# Reshaping a minibinder against a DUF3263 protein

The binder covers a mostly helical surface, edged by loops, on a DUF3263 domain-containing protein from Microbacterium. This surface combines a patch of aromatic and aliphatic side chains with polar groups and exposed backbone.

Target sequence: MPLSDRDRALLDFEGAWNGHSGAKEEAVRAELALTPARYYQLLGRIVETADAVAYDPVLVHRLRRLHGGQGAASLAPLR

Starting design, a 78-residue minibinder: MVDEVYEEVEDKGSSESFEAIQRHLSGNPRLVREVLKRLIRSGKMSKEELRTLLEMARFYGEIDSEEEYRELKREIEN

Predicted complex (target, then binder):
Amino acid sequence: MPLSDRDRALLDFEGAWNGHSGAKEEAVRAELALTPARYYQLLGRIVETADAVAYDPVLVHRLRRLHGGQGAASLAPLR
Amino acid sequence: MVDEVYEEVEDKGSSESFEAIQRHLSGNPRLVREVLKRLIRSGKMSKEELRTLLEMARFYGEIDSEEEYRELKREIEN
């Protein structure tokens, strides 16, 4: 199966919130019933899947750019 | 530099701490690791705040190896 309902909700949530803040942490707990730590763990795994690219390619490519710590030379700039 | 960033964030929540770490130390994973170790060892942040901080640092590419991530995670959970 492609993305679960939960995984899609995580991507949609990330797309609606810019950056990170205390308000986002509160919203993660209230709206998703997750700790912020768990949220980022799940999101990091989801972002690397082909199913996530298929679901929301603009968001996923933006989030993958933020993962620049996989070796600076390996970052592909957006075209 | 580590001392100053640590003192700025030692009593902050995870989001403010991560923003300060990113602002001052982004691209310097060795320094990020050192501040994280000091925060973990200080006992001033809750385990949940430390977990959040570690996962954000990993998600945003501030930790440069899986081995270092696992070491930091073990220190939080000990």

At the start, S14 and S15 in binder helix 2 meet the target around H20, S21 and E25. Binder helix 4 lays T52, E55, M56, F59 and Y60 across the region surrounding target Y40.

All structures and binding effects here are computed, not measured. Each mutant is made from the best design so far and compared with it, and its edits are carried forward only if it does better. Edits always refer to the binder, and target residues are marked as such.

## R58K + F59M

With R58K + F59M, both in helix 4, predicted affinity decreases. The F59 ring rests against target Y40, L43, G44 and L63. Methionine gives up target Y40 but reaches V47, while K58 gains a backbone hydrogen bond to target H67. These exchanges do not clearly explain the loss, and neither edit can be blamed alone.

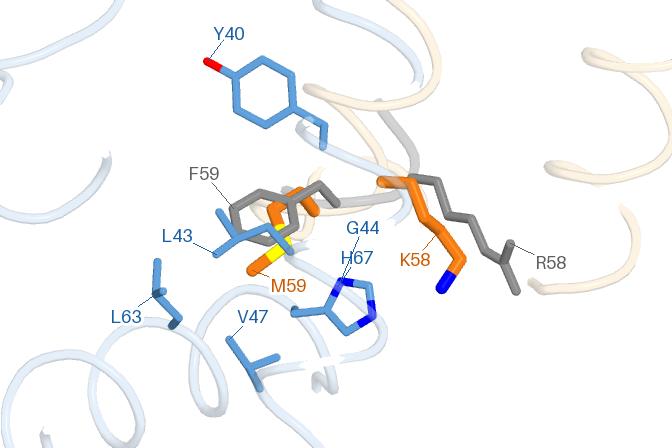
F59M and R58K near target Y40, L43, V47, L63 and H67, with old side chains gray, new ones orange and target residues blue. Dashes in these pictures mark polar contacts in a single prediction; the discussion ignores those that don't recur across predictions.

## E19D + F59G

E19D + F59G brings a predicted loss. In helix 2, residue 19 only grazes target H20 before and after. Glycine at 59 takes the ring out of the hydrophobic patch, leaving faint contact with target G44, V47 and H67, and the binder shifts. Lost packing and glycine's poor fit in helices are plausible causes.

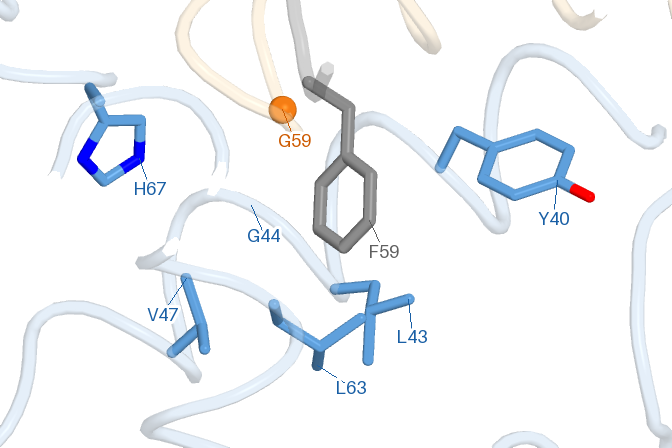
F59G beside target Y40, L43, G44, V47 and L63.

## M56F + Y60I

Computed binding goes down sharply with M56F + Y60I. F56 meets target H20 and Y40, as methionine does. However, where Y60 lies against target Y40 and L66, isoleucine only brushes target L66 and L75. A short, branched side chain may be unable to span this surface, though extra bulk at 56 could also contribute.

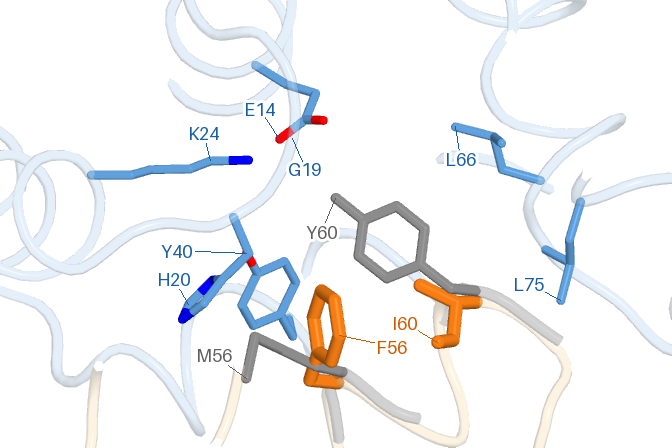
Y60I and M56F among target H20, Y40, L66 and L75.

## E19Q + E48K + Y60L

For E19Q + E48K + Y60L, predicted affinity is much lower. Q19 gains a hydrogen bond to the backbone of target H20, while K48 in helix 4 loses its marginal contact with target T35, P36 and A37. L60 retains target L66 but not Y40, again suggesting that the reach of tyrosine matters. The backbone bond from S15 to target E25 also disappears.

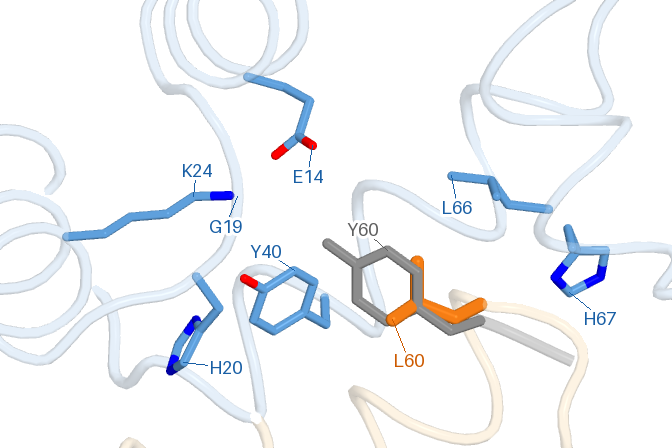
Y60L near target E14, H20, Y40 and L66.

## S26G + F59M

The modelled interface improves with S26G + F59M, making this the best design so far. The flexible M59 side chain settles against target L43, V47, L63 and H67, and its backbone bonds to that of target H67. Loop residue 26 has no lasting target contact in either form. Elsewhere, E19 gains a bond to the backbone of target H20, and T52 reaches target Y40.

Glycine may let the helices adjust. Since F59M also appears in a mutant with a predicted loss, methionine alone cannot take the credit.

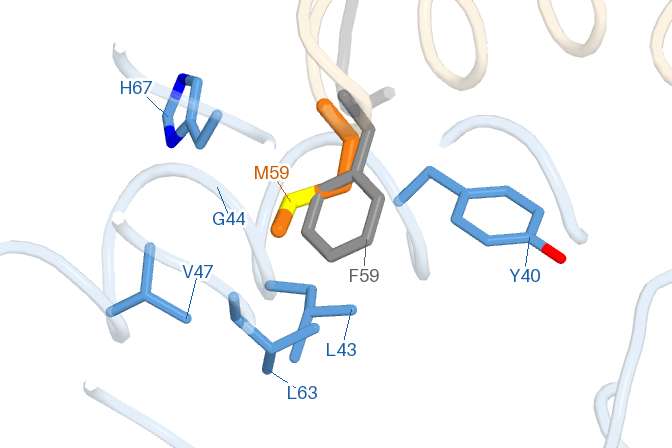
F59M against target L43, V47, L63 and H67.

## T52M + Y60F + D64L

T52M + Y60F + D64L causes a large predicted loss. The mutant cannot be placed reliably, so only the old contacts offer clues. In the best design so far, T52 hydrogen-bonds to the backbone of target A37 and Y60 to target E14, while loop residue D64 skims target Q70. Removing the threonine and tyrosine hydroxyls may be costly, but the edits cannot be separated.

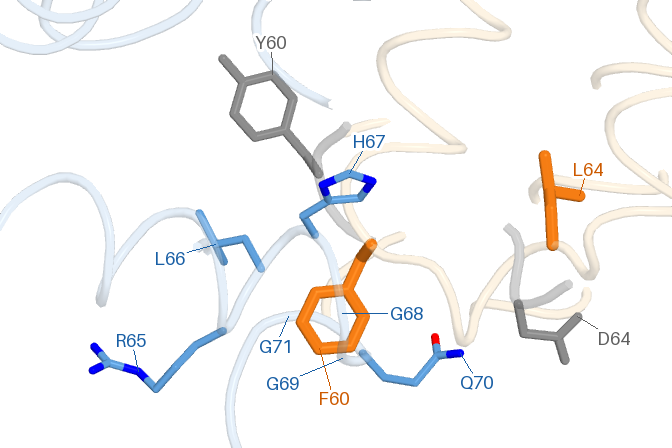
Y60F and D64L, laid onto the earlier design's pose, near target L66, H67 and Q70.

## E48I + E62D

With E48I + E62D, the modelled interface deteriorates severely, and the binder's position becomes uncertain. Beforehand, E48 only grazes target T35 and P36, and loop residue E62 makes no steady contact. Such sparse contacts do not explain the result.

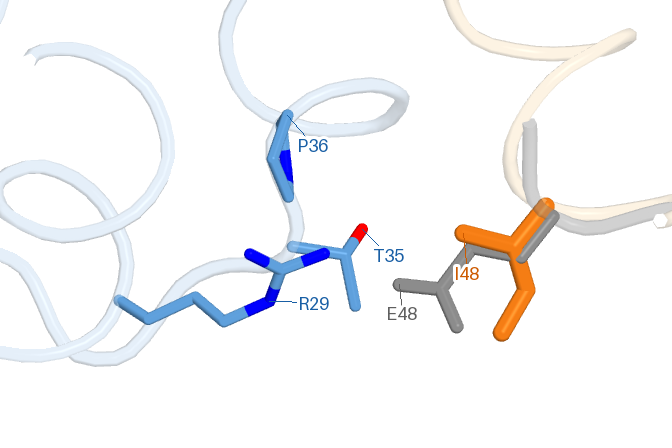
E48I, overlaid on the earlier design's pose, near target R29, T35 and P36.

## E19V + E55Y

Predicted affinity decreases steeply for E19V + E55Y, and again no dependable binding arrangement emerges. E19 bonds to the backbone of target H20, which a valine side chain cannot do. E55 lies against target A37, Y40 and Q41, where a bulky ring might crowd the helices. Either effect could contribute.

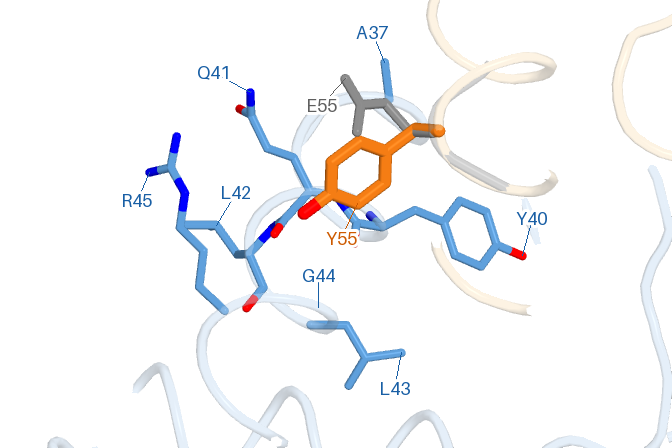
E55Y, superimposed on the earlier design's pose, beside target A37, Y40 and Q41.

## S14N + D64Q

S14N + D64Q sends computed binding far down. Residue 14 loses its light touch on target E25, and residue 64 trades faint contact with target Q70 for H67. The binder shifts, breaking the bonds from S15 and N19's loop-facing counterpart in this design, E19, to the target backbone at S21 and H20, and separating F18 from target H20. The cost may come from unseating helix 2.

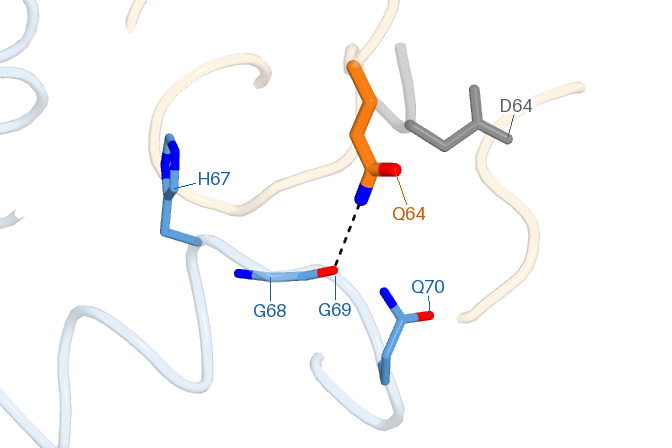
D64Q near target H67, G68, G69 and Q70.

## S15T + E48D

The pair S15T + E48D gives much lower predicted affinity. S15 hydrogen-bonds to the backbone of target S21, and to target E25 through both its side chain and backbone. Of these bonds, threonine keeps only the side-chain link to target E25, suggesting that its extra methyl fits poorly. D48 loses contact with the target, and E19 loses its bond to target H20.

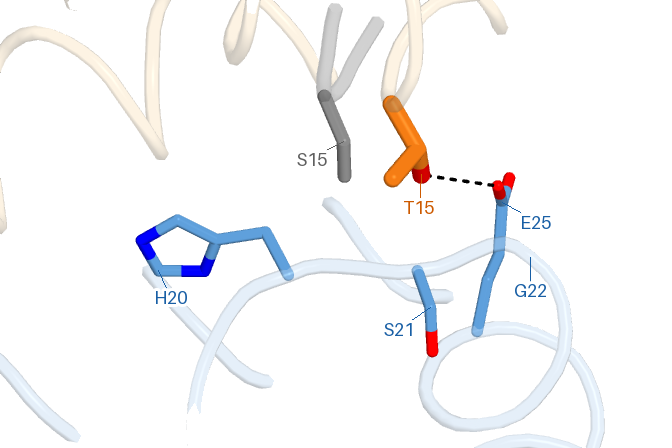
S15T beside target H20, S21, G22 and E25.

## M56I + K73H

A large predicted loss follows M56I + K73H. I56 still meets target H20 and Y40, while H73 in helix 5 gives up a slight contact with target Q41. New hydrogen bonds appear elsewhere, but S15 loses its packing against target H20 and S21 and its bond to the latter's backbone. Branching at 56 might disturb this neighboring site, although that edit is not isolated.

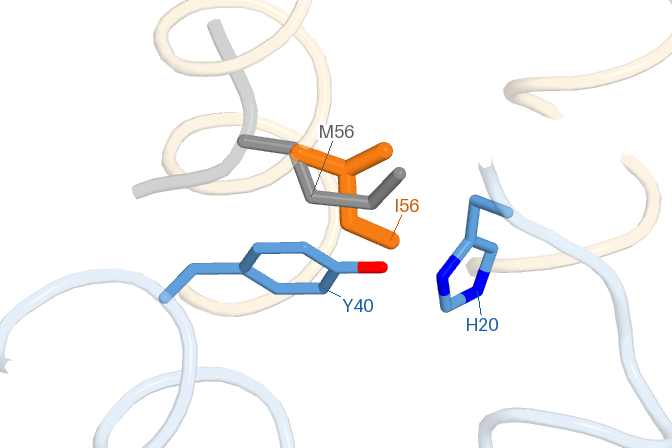
M56I next to target H20 and Y40.

## S15G + E55V

The modelled interface deteriorates greatly with S15G + E55V. Without the serine side chain, residue 15 keeps only its backbone bond to target E25. V55 retains target Y40 and Q41 but loses A37, M59 leaves target V47, and G61 loses its backbone bond to target L66. Together with the threonine mutant, this suggests that serine's size and hydroxyl both suit position 15.

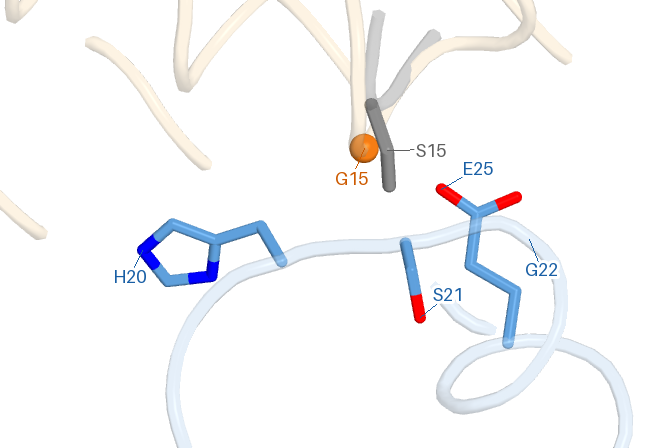
S15G near target H20, S21, G22 and E25.

## S14P + R58K

Predicted affinity increases with S14P + R58K, and both edits join the best design so far. Proline rests against target E25, which serine only brushes, and its rigid ring may steady the beginning of helix 2. Residue 58 goes from faint contact with target H67 to a backbone hydrogen bond.

K58 and M59 together give a predicted loss in the starting design, so either their effect depends on context or the accompanying edits outweigh it.

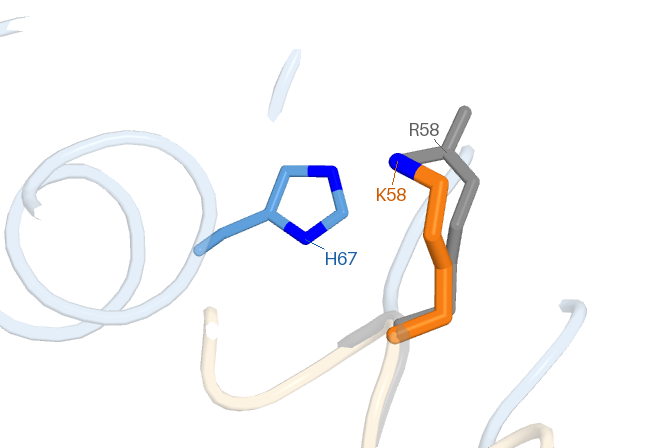
R58K beside target H67.

## Q22K + E68V

Q22K + E68V leaves computed binding about the same, so neither edit is kept. These positions, in helices 2 and 5, make no persistent target contact before or after, which fits the neutral result.

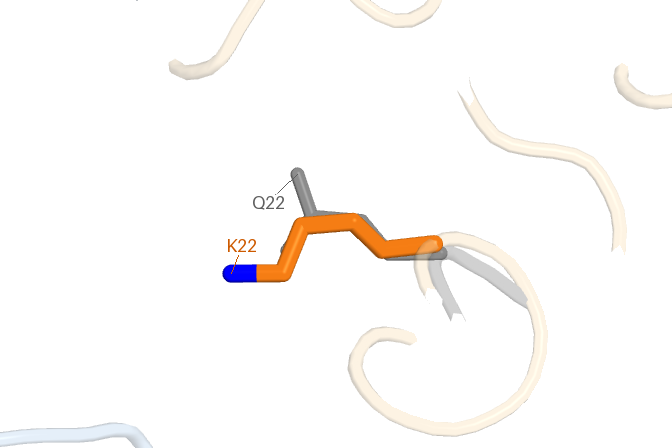
Q22K, with no target residue close enough to be drawn.

## P14F + K58V

With P14F + K58V, predicted affinity is far lower. F14 reaches target H20 as well as E25, but the binder shifts and S15 loses its hydrogen bonds to target S21 and E25. V58 also lacks the backbone bond to target H67. The added packing appears to be poor compensation for well-aligned polar contacts.

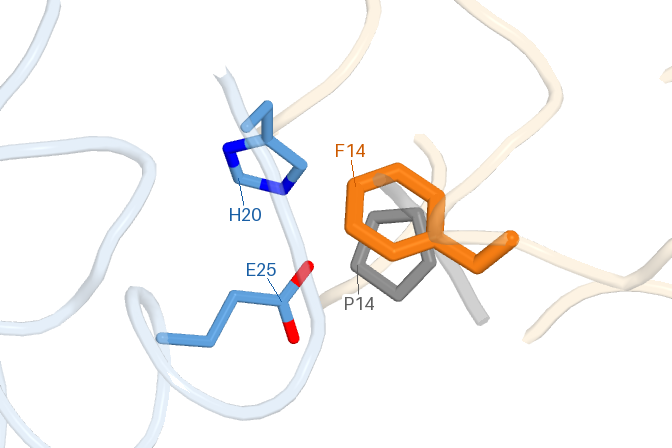
P14F next to target H20 and E25.

## E48N + D64N

Predicted affinity is essentially unchanged by E48N + D64N, and the best design so far stays in place. N48 drops weak contacts with target R29, T35 and A37, while residue 64 has no steady contact in either form. Target Y40 gains contact with M59 and loses it with E55. Neither of the removed negative charges seems essential here.

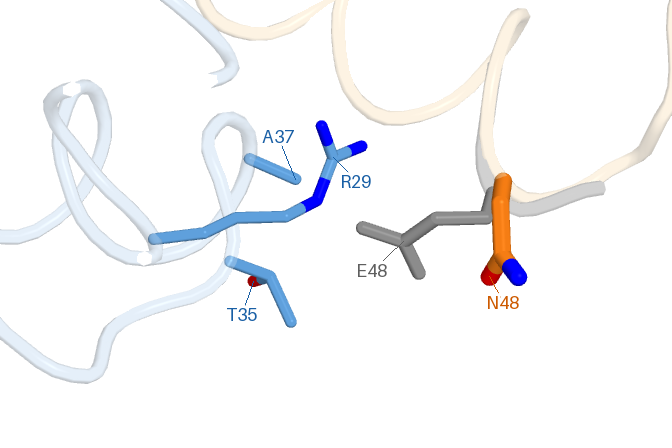
E48N near target R29, T35 and A37.

## E19N + E55A + D64T

E19N + E55A + D64T yields a predicted gain, and all three edits are kept. N19 preserves the bond to the backbone of target H20 with a shorter, neutral side chain. A55 retains target A37 while giving up Y40 and Q41, and T64 lightly meets target H67, G68 and G69. M59 trades packing against target H67 for Y40.

Alanine may favor the helix, and shedding negative charge may reduce the cost of burial, but no single edit can be credited.

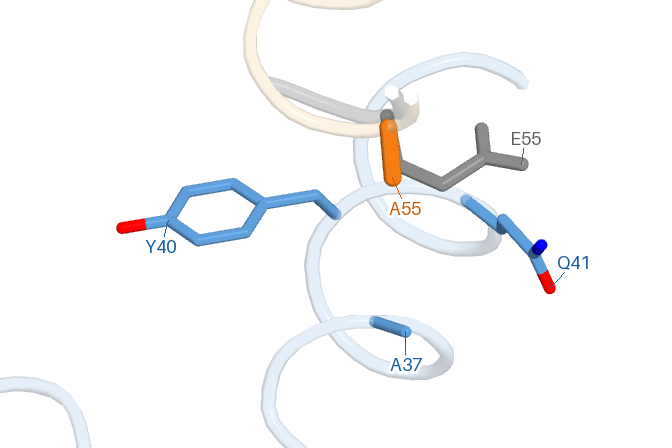
E55A beside target A37, Y40 and Q41.

## The resulting design

The overall best carries S14P + E19N + S26G + E55A + R58K + F59M + D64T. Its predicted affinity is much higher than that of the starting design, and its interface is modelled with confidence.

Final sequence: MVDEVYEEVEDKGPSESFNAIQRHLGGNPRLVREVLKRLIRSGKMSKEELRTLLAMAKMYGEITSEEEYRELKREIEN

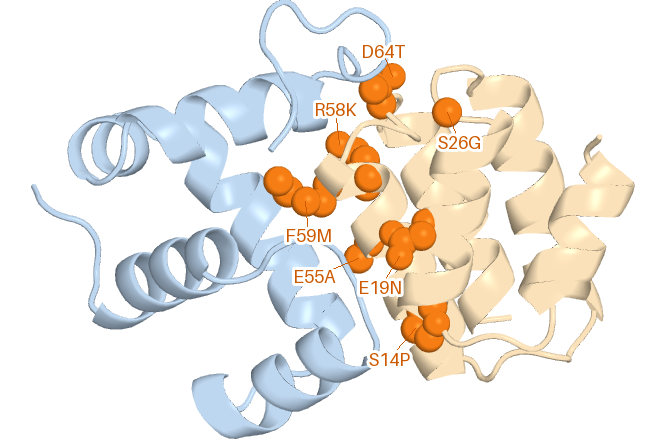
The whole final complex, with the target pale blue, the binder pale orange and side chains that differ from the start as orange spheres.

## What this target wants from a binder

In helix 2, the predictions favor compact polar side chains: serine at 15 for target S21 and E25, and a hydrogen-bonding residue such as asparagine at 19 for the backbone of target H20. P14 and F18 supply packing around them.

In helix 4, they favor methionine at 56 against target H20 and Y40, methionine at 59 in the patch of target Y40, L43, V47 and L63, and tyrosine at 60, which spans target H20, Y40 and L66 and bonds to target E14. The small T52 and A55 cover target P36 and A37, while the backbones of K58, M59 and G61 hold target L66 and H67.

Because every edit comes with others, the cautions are inferences. The predictions argue against glycine or threonine at 15, glycine at 59, replacing M56 or Y60, and large rings at 14 or 55. Above all, they favor keeping the hydrogen bonds of helix 2 intact while helix 4 covers the hydrophobic patch.